Biochemist: The target is a YlbF family regulator from Bacillota: MDAILQMTQELAYKLQSDSRFIRVQLAQSAADQDEQLQKMIEEFNLKRAELSEEMAKEDREEAKIQRLDAEIREIYTKAMENENMKAYREAKDELDRLVSQMVTILTASARGEDPDSVQESGCGSSCAGCAGCH

The starting minibinder is: NSALSEAEREVMFEYKDLLLYVVGFLQGAMFIPAKQVAEEGEDLVEMIDDLYARTRSPEMKRRLRSLRRAVLAAVRKRQ

Predicted starting complex, target first:
């Protein structure tokens, strides 16, 4: 295997041992075991499916579409207030920032730029707002 | 010129429906399997590209490009 690829594999192993990666794994597990959160996620997905079905009807009811849209947004807001969901989002945002910095450094280096001068300019640099892109 | 043709009014109505699909998709992208995110995202991109080809409005084109970027970003995040 190429020496650069060997170093990349070593980096990948270190990433999977990094506390930021481990925190995501732990937060994911806690969220998966949170029955209230999982019920909210299930209801959210069922309401999305119901909305999509109504929107596809020839005789669709606009009032029902508006009601379902509002209910979906309310469930989403409540899910985002869940402590396990908040912990997951925070851990994921931190890990995503690290990965974004790594990609930026490598991409700039491939273009011949000085790795030490790379600015943090990747998309989603304010990762707390990724779910708030809307 | 702000006058709207019948064709552009139709695009605006379809855009409103598309926006509901996209908002729900972006909110749900963390809740569903990554494979399903990729499949839904591909369908949304196709709908976006269809409207993009049909509109003459530079503002509508800018809005559609923005939605397209958001959808693709959500798909990439789950890969």
């Amino acid at each position: 295997m190429d020496a650069i690829l060997q170093m990349t594999q070593e980096l990948a192993y270190k990433l999977q041992s990094d506390s930021r990666f481990i925190r995501v794994q732990l937060a994911q597990s806690a969220a998966d075991q949170d029955e209230q959160l999982q019920k909210m996620i299930e209801e959210f997905n069922l309401k999305r499916a119901e909305l999509s079905e109504e929107m596809a009807k020839e005789d669709r009811e606009e009032a029902k579409i508006q009601r379902l849209d509002a209910e979906i947004r309310e469930i989403y807001t409540k899910a985002m207030e869940n402590e396990n969901m908040k912990a997951y989002r925070e851990a994921k945002d931190e890990l995503d920032r690290l990965v974004s910095q790594m990609v930026t450094i490598l991409t700039a280096s491939a273009r011949g730029e000085d790795p030490d001068s790379v600015q943090e300019s990747g998309c989603g640099s304010s990762c707390a707002g990724c779910a708030g892109c809307h | 010129n702000s006058a709207l043709s019948e064709a552009e009014r139709e695009v605006m109505f379809e855009y409103k429906d598309l926006l509901l699909y996209v908002v729900g998709f972006l909110q749900g992208a963390m809740f569903i399997p990554a494979k399903q995110v990729a499949e839904e995202g591909e369908d949304l991109v196709e709908m976006i590209d269809d409207l993009y080809a049909r509109t003459r409005s530079p503002e509508m084109k800018r809005r559609l490009r923005s939605l397209r970027r958001a959808v693709l970003a959500a798909v990439r995040k789950r890969q």

Structural biologist: Every structure and binding effect here is a computed prediction, not a measurement.

Biochemist: Could the binder mutation N1P boost binding?

Structural biologist: Yes, predicted binding rises sharply, and this design becomes the template. Neither residue makes steady target contact from this loop position. Binder K77 switches its salt bridge from target D96 to D93, but that hardly explains the gain.

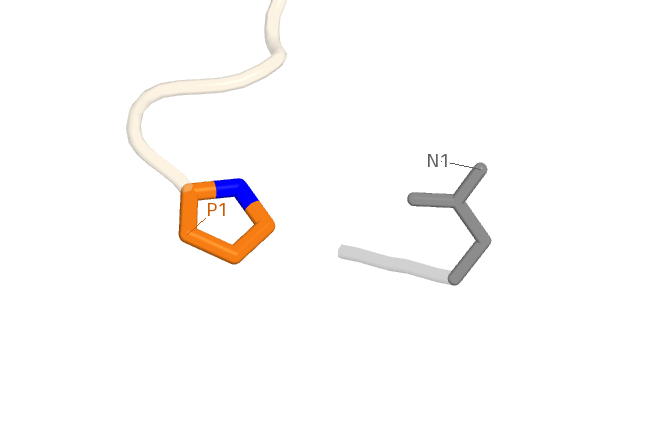
N1P, with the old binder overlaid on the new pose: old side chains are gray, new ones orange, and target residues, when close enough to draw, blue. Here and below, any dashes link polar atoms that lie close in one sampled model; the text follows the consensus of the predictions, so the two can differ.

Biochemist: Suppose I add A3F. What happens to binding?

Structural biologist: Predicted binding falls steeply, so the template stays. Binder A3 sits in a loop without lasting target contact, and the mutant cannot be placed reliably, leaving the cause unclear.

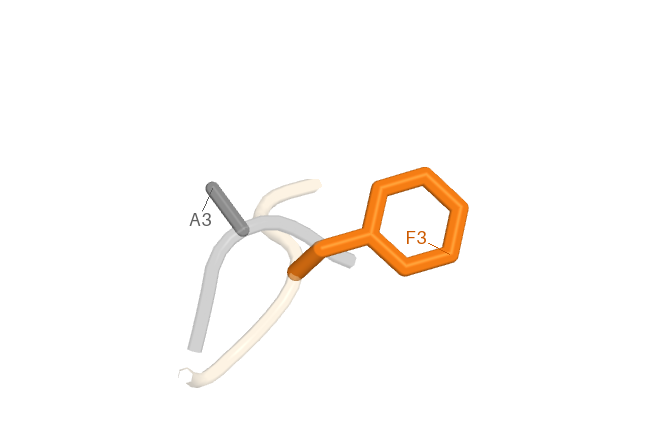
A3F, overlaid on the template's pose, with no target residue close enough to draw.

Biochemist: Is binding preserved, improved or reduced following Q27T?

Structural biologist: Greatly reduced, in the prediction. Q27, on the binder's second helix, rests against target F44 and Y76, whereas the mutant has no dependable pose. Short, beta-branched threonine may fail to reach those rings, and it suits helices less well.

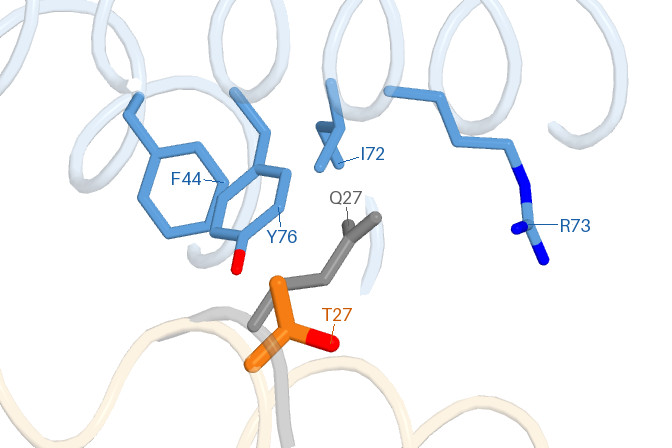
Q27T, with target F44, I72, R73 and Y76.

Biochemist: If we introduce Y21L+G24Y+F31L, should we expect improvement?

Structural biologist: No, expect little change, so none is kept. On the second helix, L21 retains contact with target S52 and M55. Binder G24 offers a backbone hydrogen bond to target R48; Y24 instead lies against target R48, L51, I72 and R73, hydrogen-bonding to D69 and R73. But binder L31 loses target Y76 and N45, and binder Q27 and M30 also shed contacts. Gains and losses may cancel.

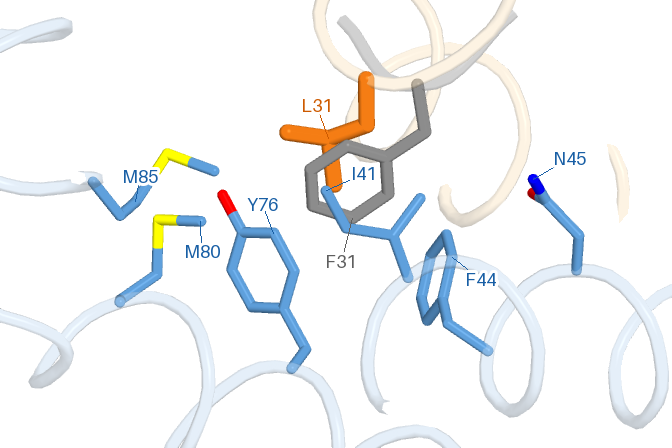
F31L, with target I41, F44, N45, Y76, M80 and M85.

Biochemist: Could L20N strengthen binding?

Structural biologist: No, it is predicted to weaken it severely. L20, on the binder's second helix, touches target M55 and D69, and no convincing complex emerges with asparagine. A polar amide is probably a poor partner for that methionine.

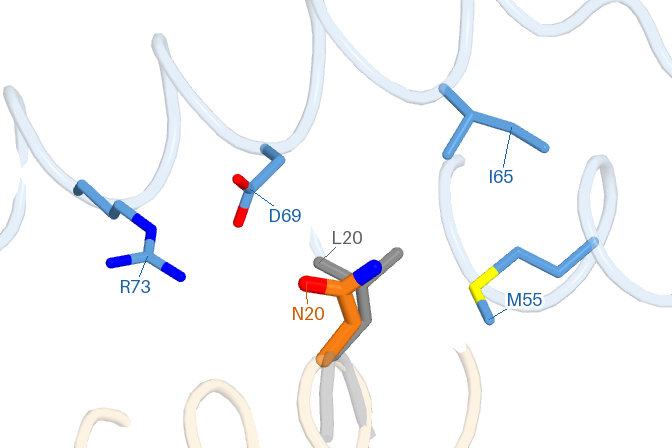
L20N, overlaid on the template's pose, with target M55, I65, D69 and R73.

Biochemist: Say I introduce G24W. What happens?

Structural biologist: Modelled binding drops sharply. Tryptophan reaches target L51 and M55 and hydrogen-bonds to D69, but the backbone bond to target R48 disappears, and binder M30 loses target M85. The bulky indole may shift how the helix sits.

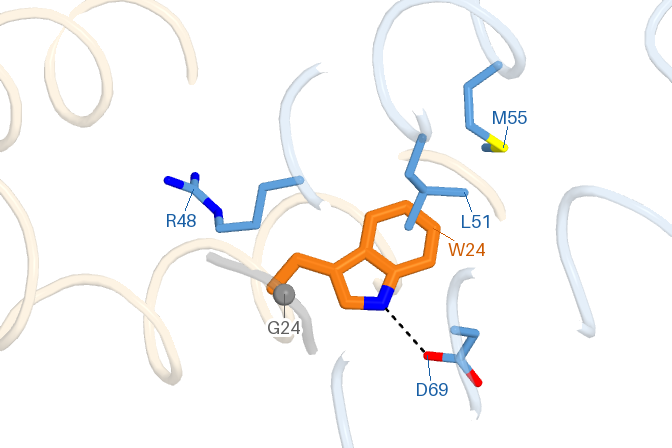
G24W, with target R48, L51, M55 and D69.

Biochemist: Does D17E preserve, improve or reduce binding?

Structural biologist: It greatly reduces predicted binding. D17, on the binder's second helix, touches target M55 and forms a salt bridge with R60. The glutamate version has no trustworthy pose despite keeping the charge, suggesting that side-chain length matters.

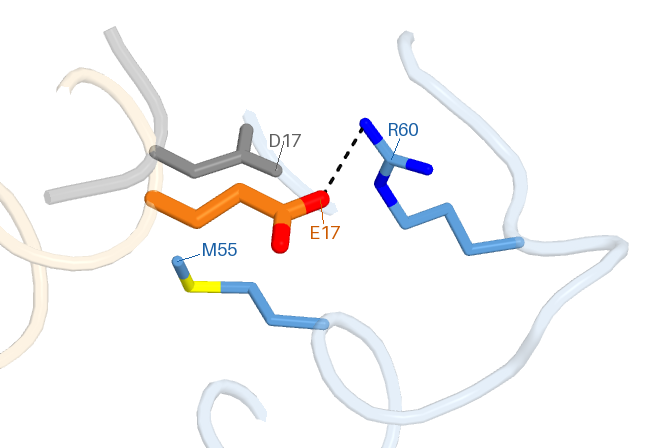
D17E, with target M55 and R60.

Biochemist: With M30L, should we expect a better binder?

Structural biologist: No, expect a decline. M30, on the binder's second helix, spans target M85, Y88 and R89. Leucine misses M85, perhaps because it lacks methionine's flexible reach. Binder K77 also returns from target D93 to D96.

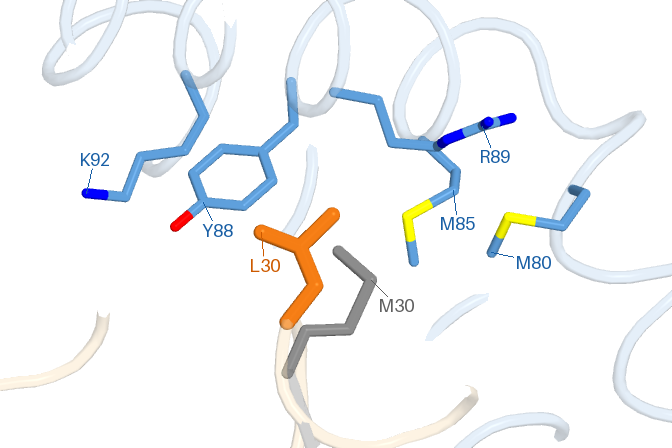
M30L, with target M80, M85, Y88, R89 and K92.

Biochemist: Could D17G+Y21S+I32F boost binding?

Structural biologist: No, a large loss is predicted, with no reliable placement. The mutations remove binder D17's bridge to target R60 and binder Y21's ring against target S52 and M55, while enlarging a loop residue near target N45. Their effects cannot be separated.

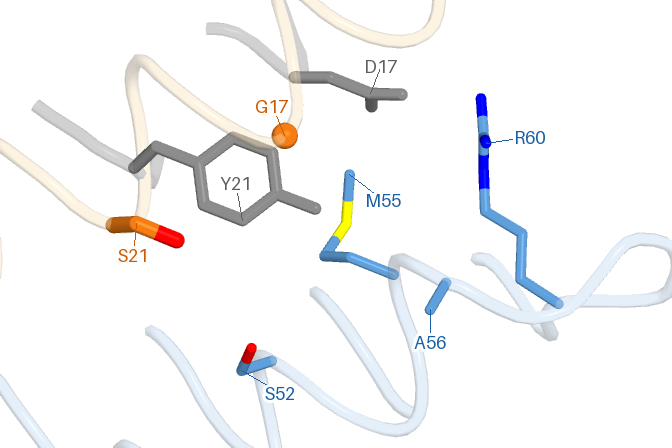
Y21S and D17G, with target S52, M55, A56 and R60.

Biochemist: What happens if I make I32H alone?

Structural biologist: Computed binding decreases steeply, so the template still carries only N1P. The binder's loop residue I32 merely grazes target N45, and the mutant's pose is uncertain. So faint a contact does not explain the loss.

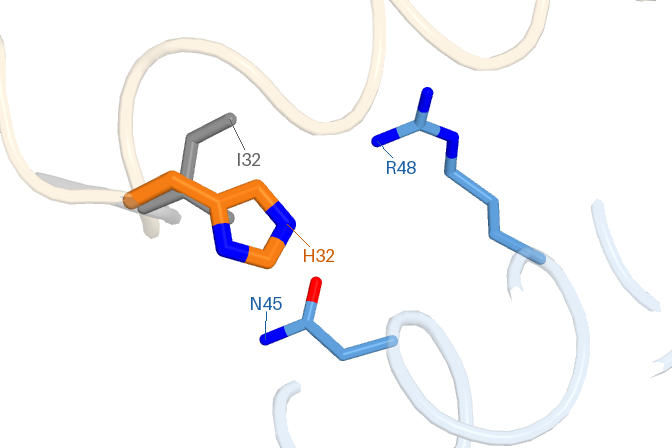
I32H, overlaid on the template's pose, with target N45 and R48.

Biochemist: Is binding preserved, improved or reduced after Q27L?

Structural biologist: Improved, by prediction, and Q27L joins the template. Leucine meets the same target residues as glutamine, F44 and Y76. A nonpolar, helix-friendly side chain probably suits those aromatic rings better than an amide does.

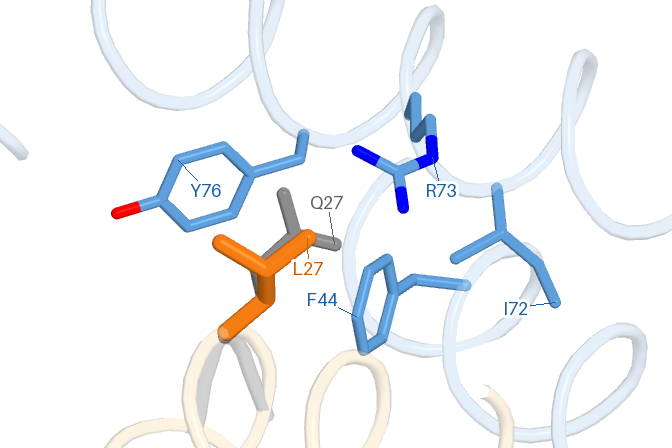
Q27L, with target F44, I72, R73 and Y76.

Biochemist: If we add K35E+Q36E+S66E, should the binder improve?

Structural biologist: No, expect no meaningful change, and the template stands. These positions on the binder's third and fourth helices make no stable target contact before or after. Binder M30 loses target R89 without evident cost.

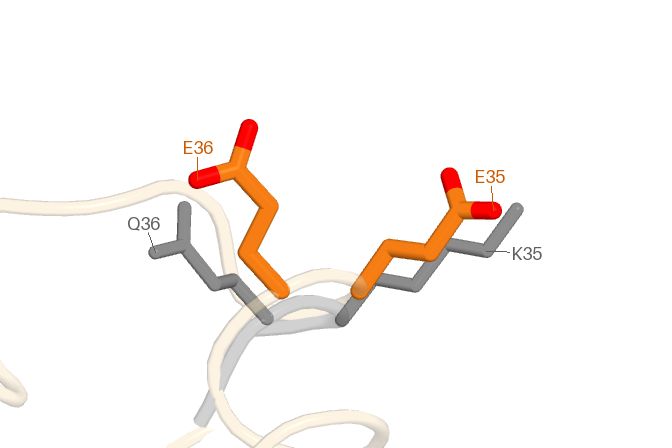
K35E and Q36E, with no target residue close enough to draw.

Biochemist: Could A3F+E8A+G24I strengthen binding?

Structural biologist: Yes, predicted binding improves, and all three enter the template. Binder F3 now lies against target R48 and S52, with a backbone hydrogen bond to S52. A8, on the binder's first helix, brushes target S52 and A56, which E8 does not. Binder I24 trades glycine's backbone bond for packing against target R48 and I72. Binder P1 also gains target L46 and A49, and binder V11 gains target A56. The N-terminal segment seems to settle onto the target. No single mutation earns the credit, and since A3F alone does badly, context probably matters.

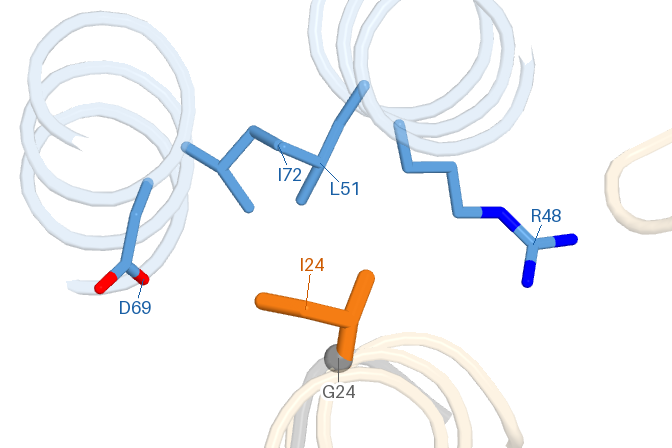
G24I, with target R48, L51, D69 and I72.

Biochemist: Suppose I now introduce S66E by itself. What happens?

Structural biologist: Predicted binding stays put, and the mutation is not kept. Neither serine nor glutamate engages the target steadily from this spot on the binder's fourth helix.

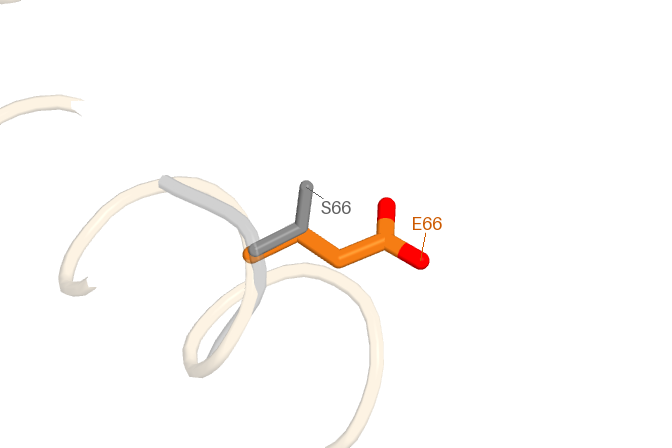
S66E, with no target residue close enough to draw.

Biochemist: Does L20V+I24V+E40V preserve, improve or reduce binding?

Structural biologist: It reduces modelled binding drastically, leaving no credible pose. In the template, L20 contacts target L51, M55 and D69, while binder I24 contacts target R48 and I72. E40, on the binder's third helix, forms a salt bridge with target R48. Shorter side chains and the missing charge could each contribute.

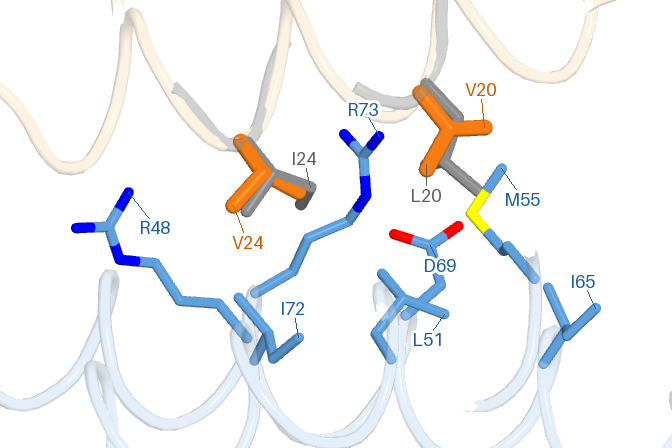
L20V and I24V, overlaid on the template's pose, with target R48, L51, M55, I65, D69, I72 and R73.

Biochemist: Should we expect improvement from L27M?

Structural biologist: No, expect about the same binding, so leucine stays. Methionine keeps target F44 and Y76 and adds R73, while binder I24 loses target I72. Either nonpolar side chain seems to suit the aromatic patch.

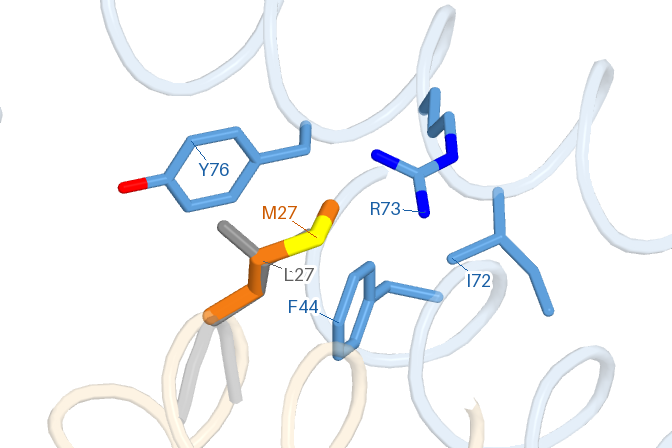
L27M, with target F44, I72, R73 and Y76.

Biochemist: Could S5N+A8M+I24R boost binding?

Structural biologist: No, it is expected to fall a long way. Binder R24 forms a salt bridge with target D69 but sits near target R73, where like charges may repel. Binder N5 gives up serine's faint touch on target S52, while binder M8 presses against target S52 and A56. Binder F3 shifts partners, and P1 loses target L46 and A49. The blame may be shared.

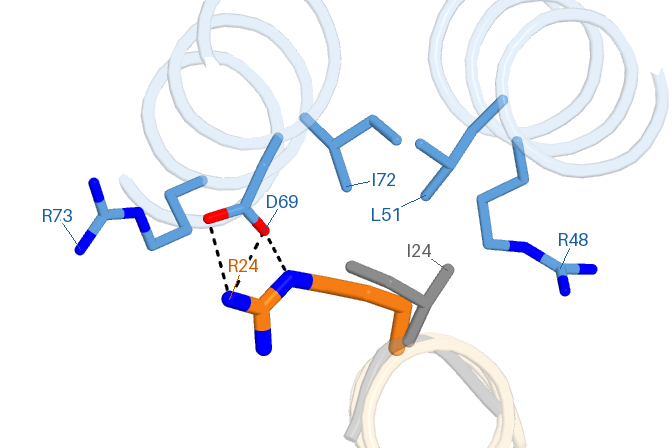
I24R, with target R48, L51, D69, I72 and R73.

Biochemist: Say I introduce F3L+I32M+R76W. What happens to binding?

Structural biologist: It is predicted to decrease. Binder L3 loses phenylalanine's hold on target R48 and S52, and binder P1 and V11 lose their contacts too. Binder M32 leans on target R48, while W76, on the binder's fourth helix, stays out of steady contact, as arginine does. A loosened N-terminal segment is a plausible cause, though F3L is not isolated here.

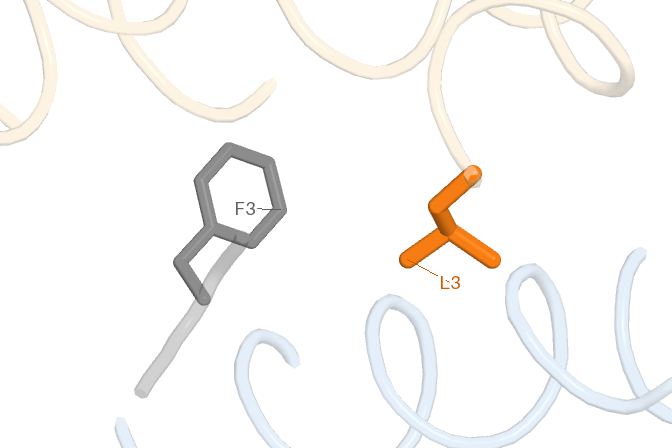
F3L, with the old binder overlaid on the new pose and no target residue close enough to draw.

Biochemist: Which design is best overall?

Structural biologist: The one carrying N1P+A3F+E8A+G24I+Q27L, which is predicted to bind far better than the start and has a confidently modelled interface: PSFLSEAAREVMFEYKDLLLYVVIFLLGAMFIPAKQVAEEGEDLVEMIDDLYARTRSPEMKRRLRSLRRAVLAAVRKRQ

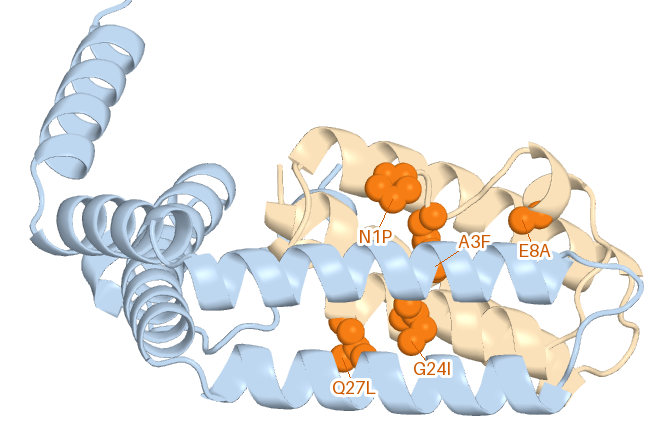
The final complex, with the target pale blue, the binder pale orange and side chains that differ from the start as orange spheres.

Biochemist: So what does this target want from a binder?

Structural biologist: The predictions favor a largely nonpolar face on the binder's second helix. Binder L20 and Y21 cover target M55, isoleucine at binder position 24 meets target R48 and I72, and leucine or methionine at 27 lies against target F44 and Y76. The binder's flexible M30 and aromatic F31 cover the patch around target M80 and M85. Two binder acids, D17 and E40, pair with target R60 and R48 respectively. The predictions also favor proline at binder position 1, and F3 when accompanied by A8 and I24.

They disfavor lengthening binder D17, or placing asparagine at 20, tryptophan at 24, threonine at 27, leucine at 30 or histidine at 32. Arginine at 24 and valines at 20, 24 and 40 are suspect, though seen only in combinations. Adding acids away from the interface brings no predicted benefit.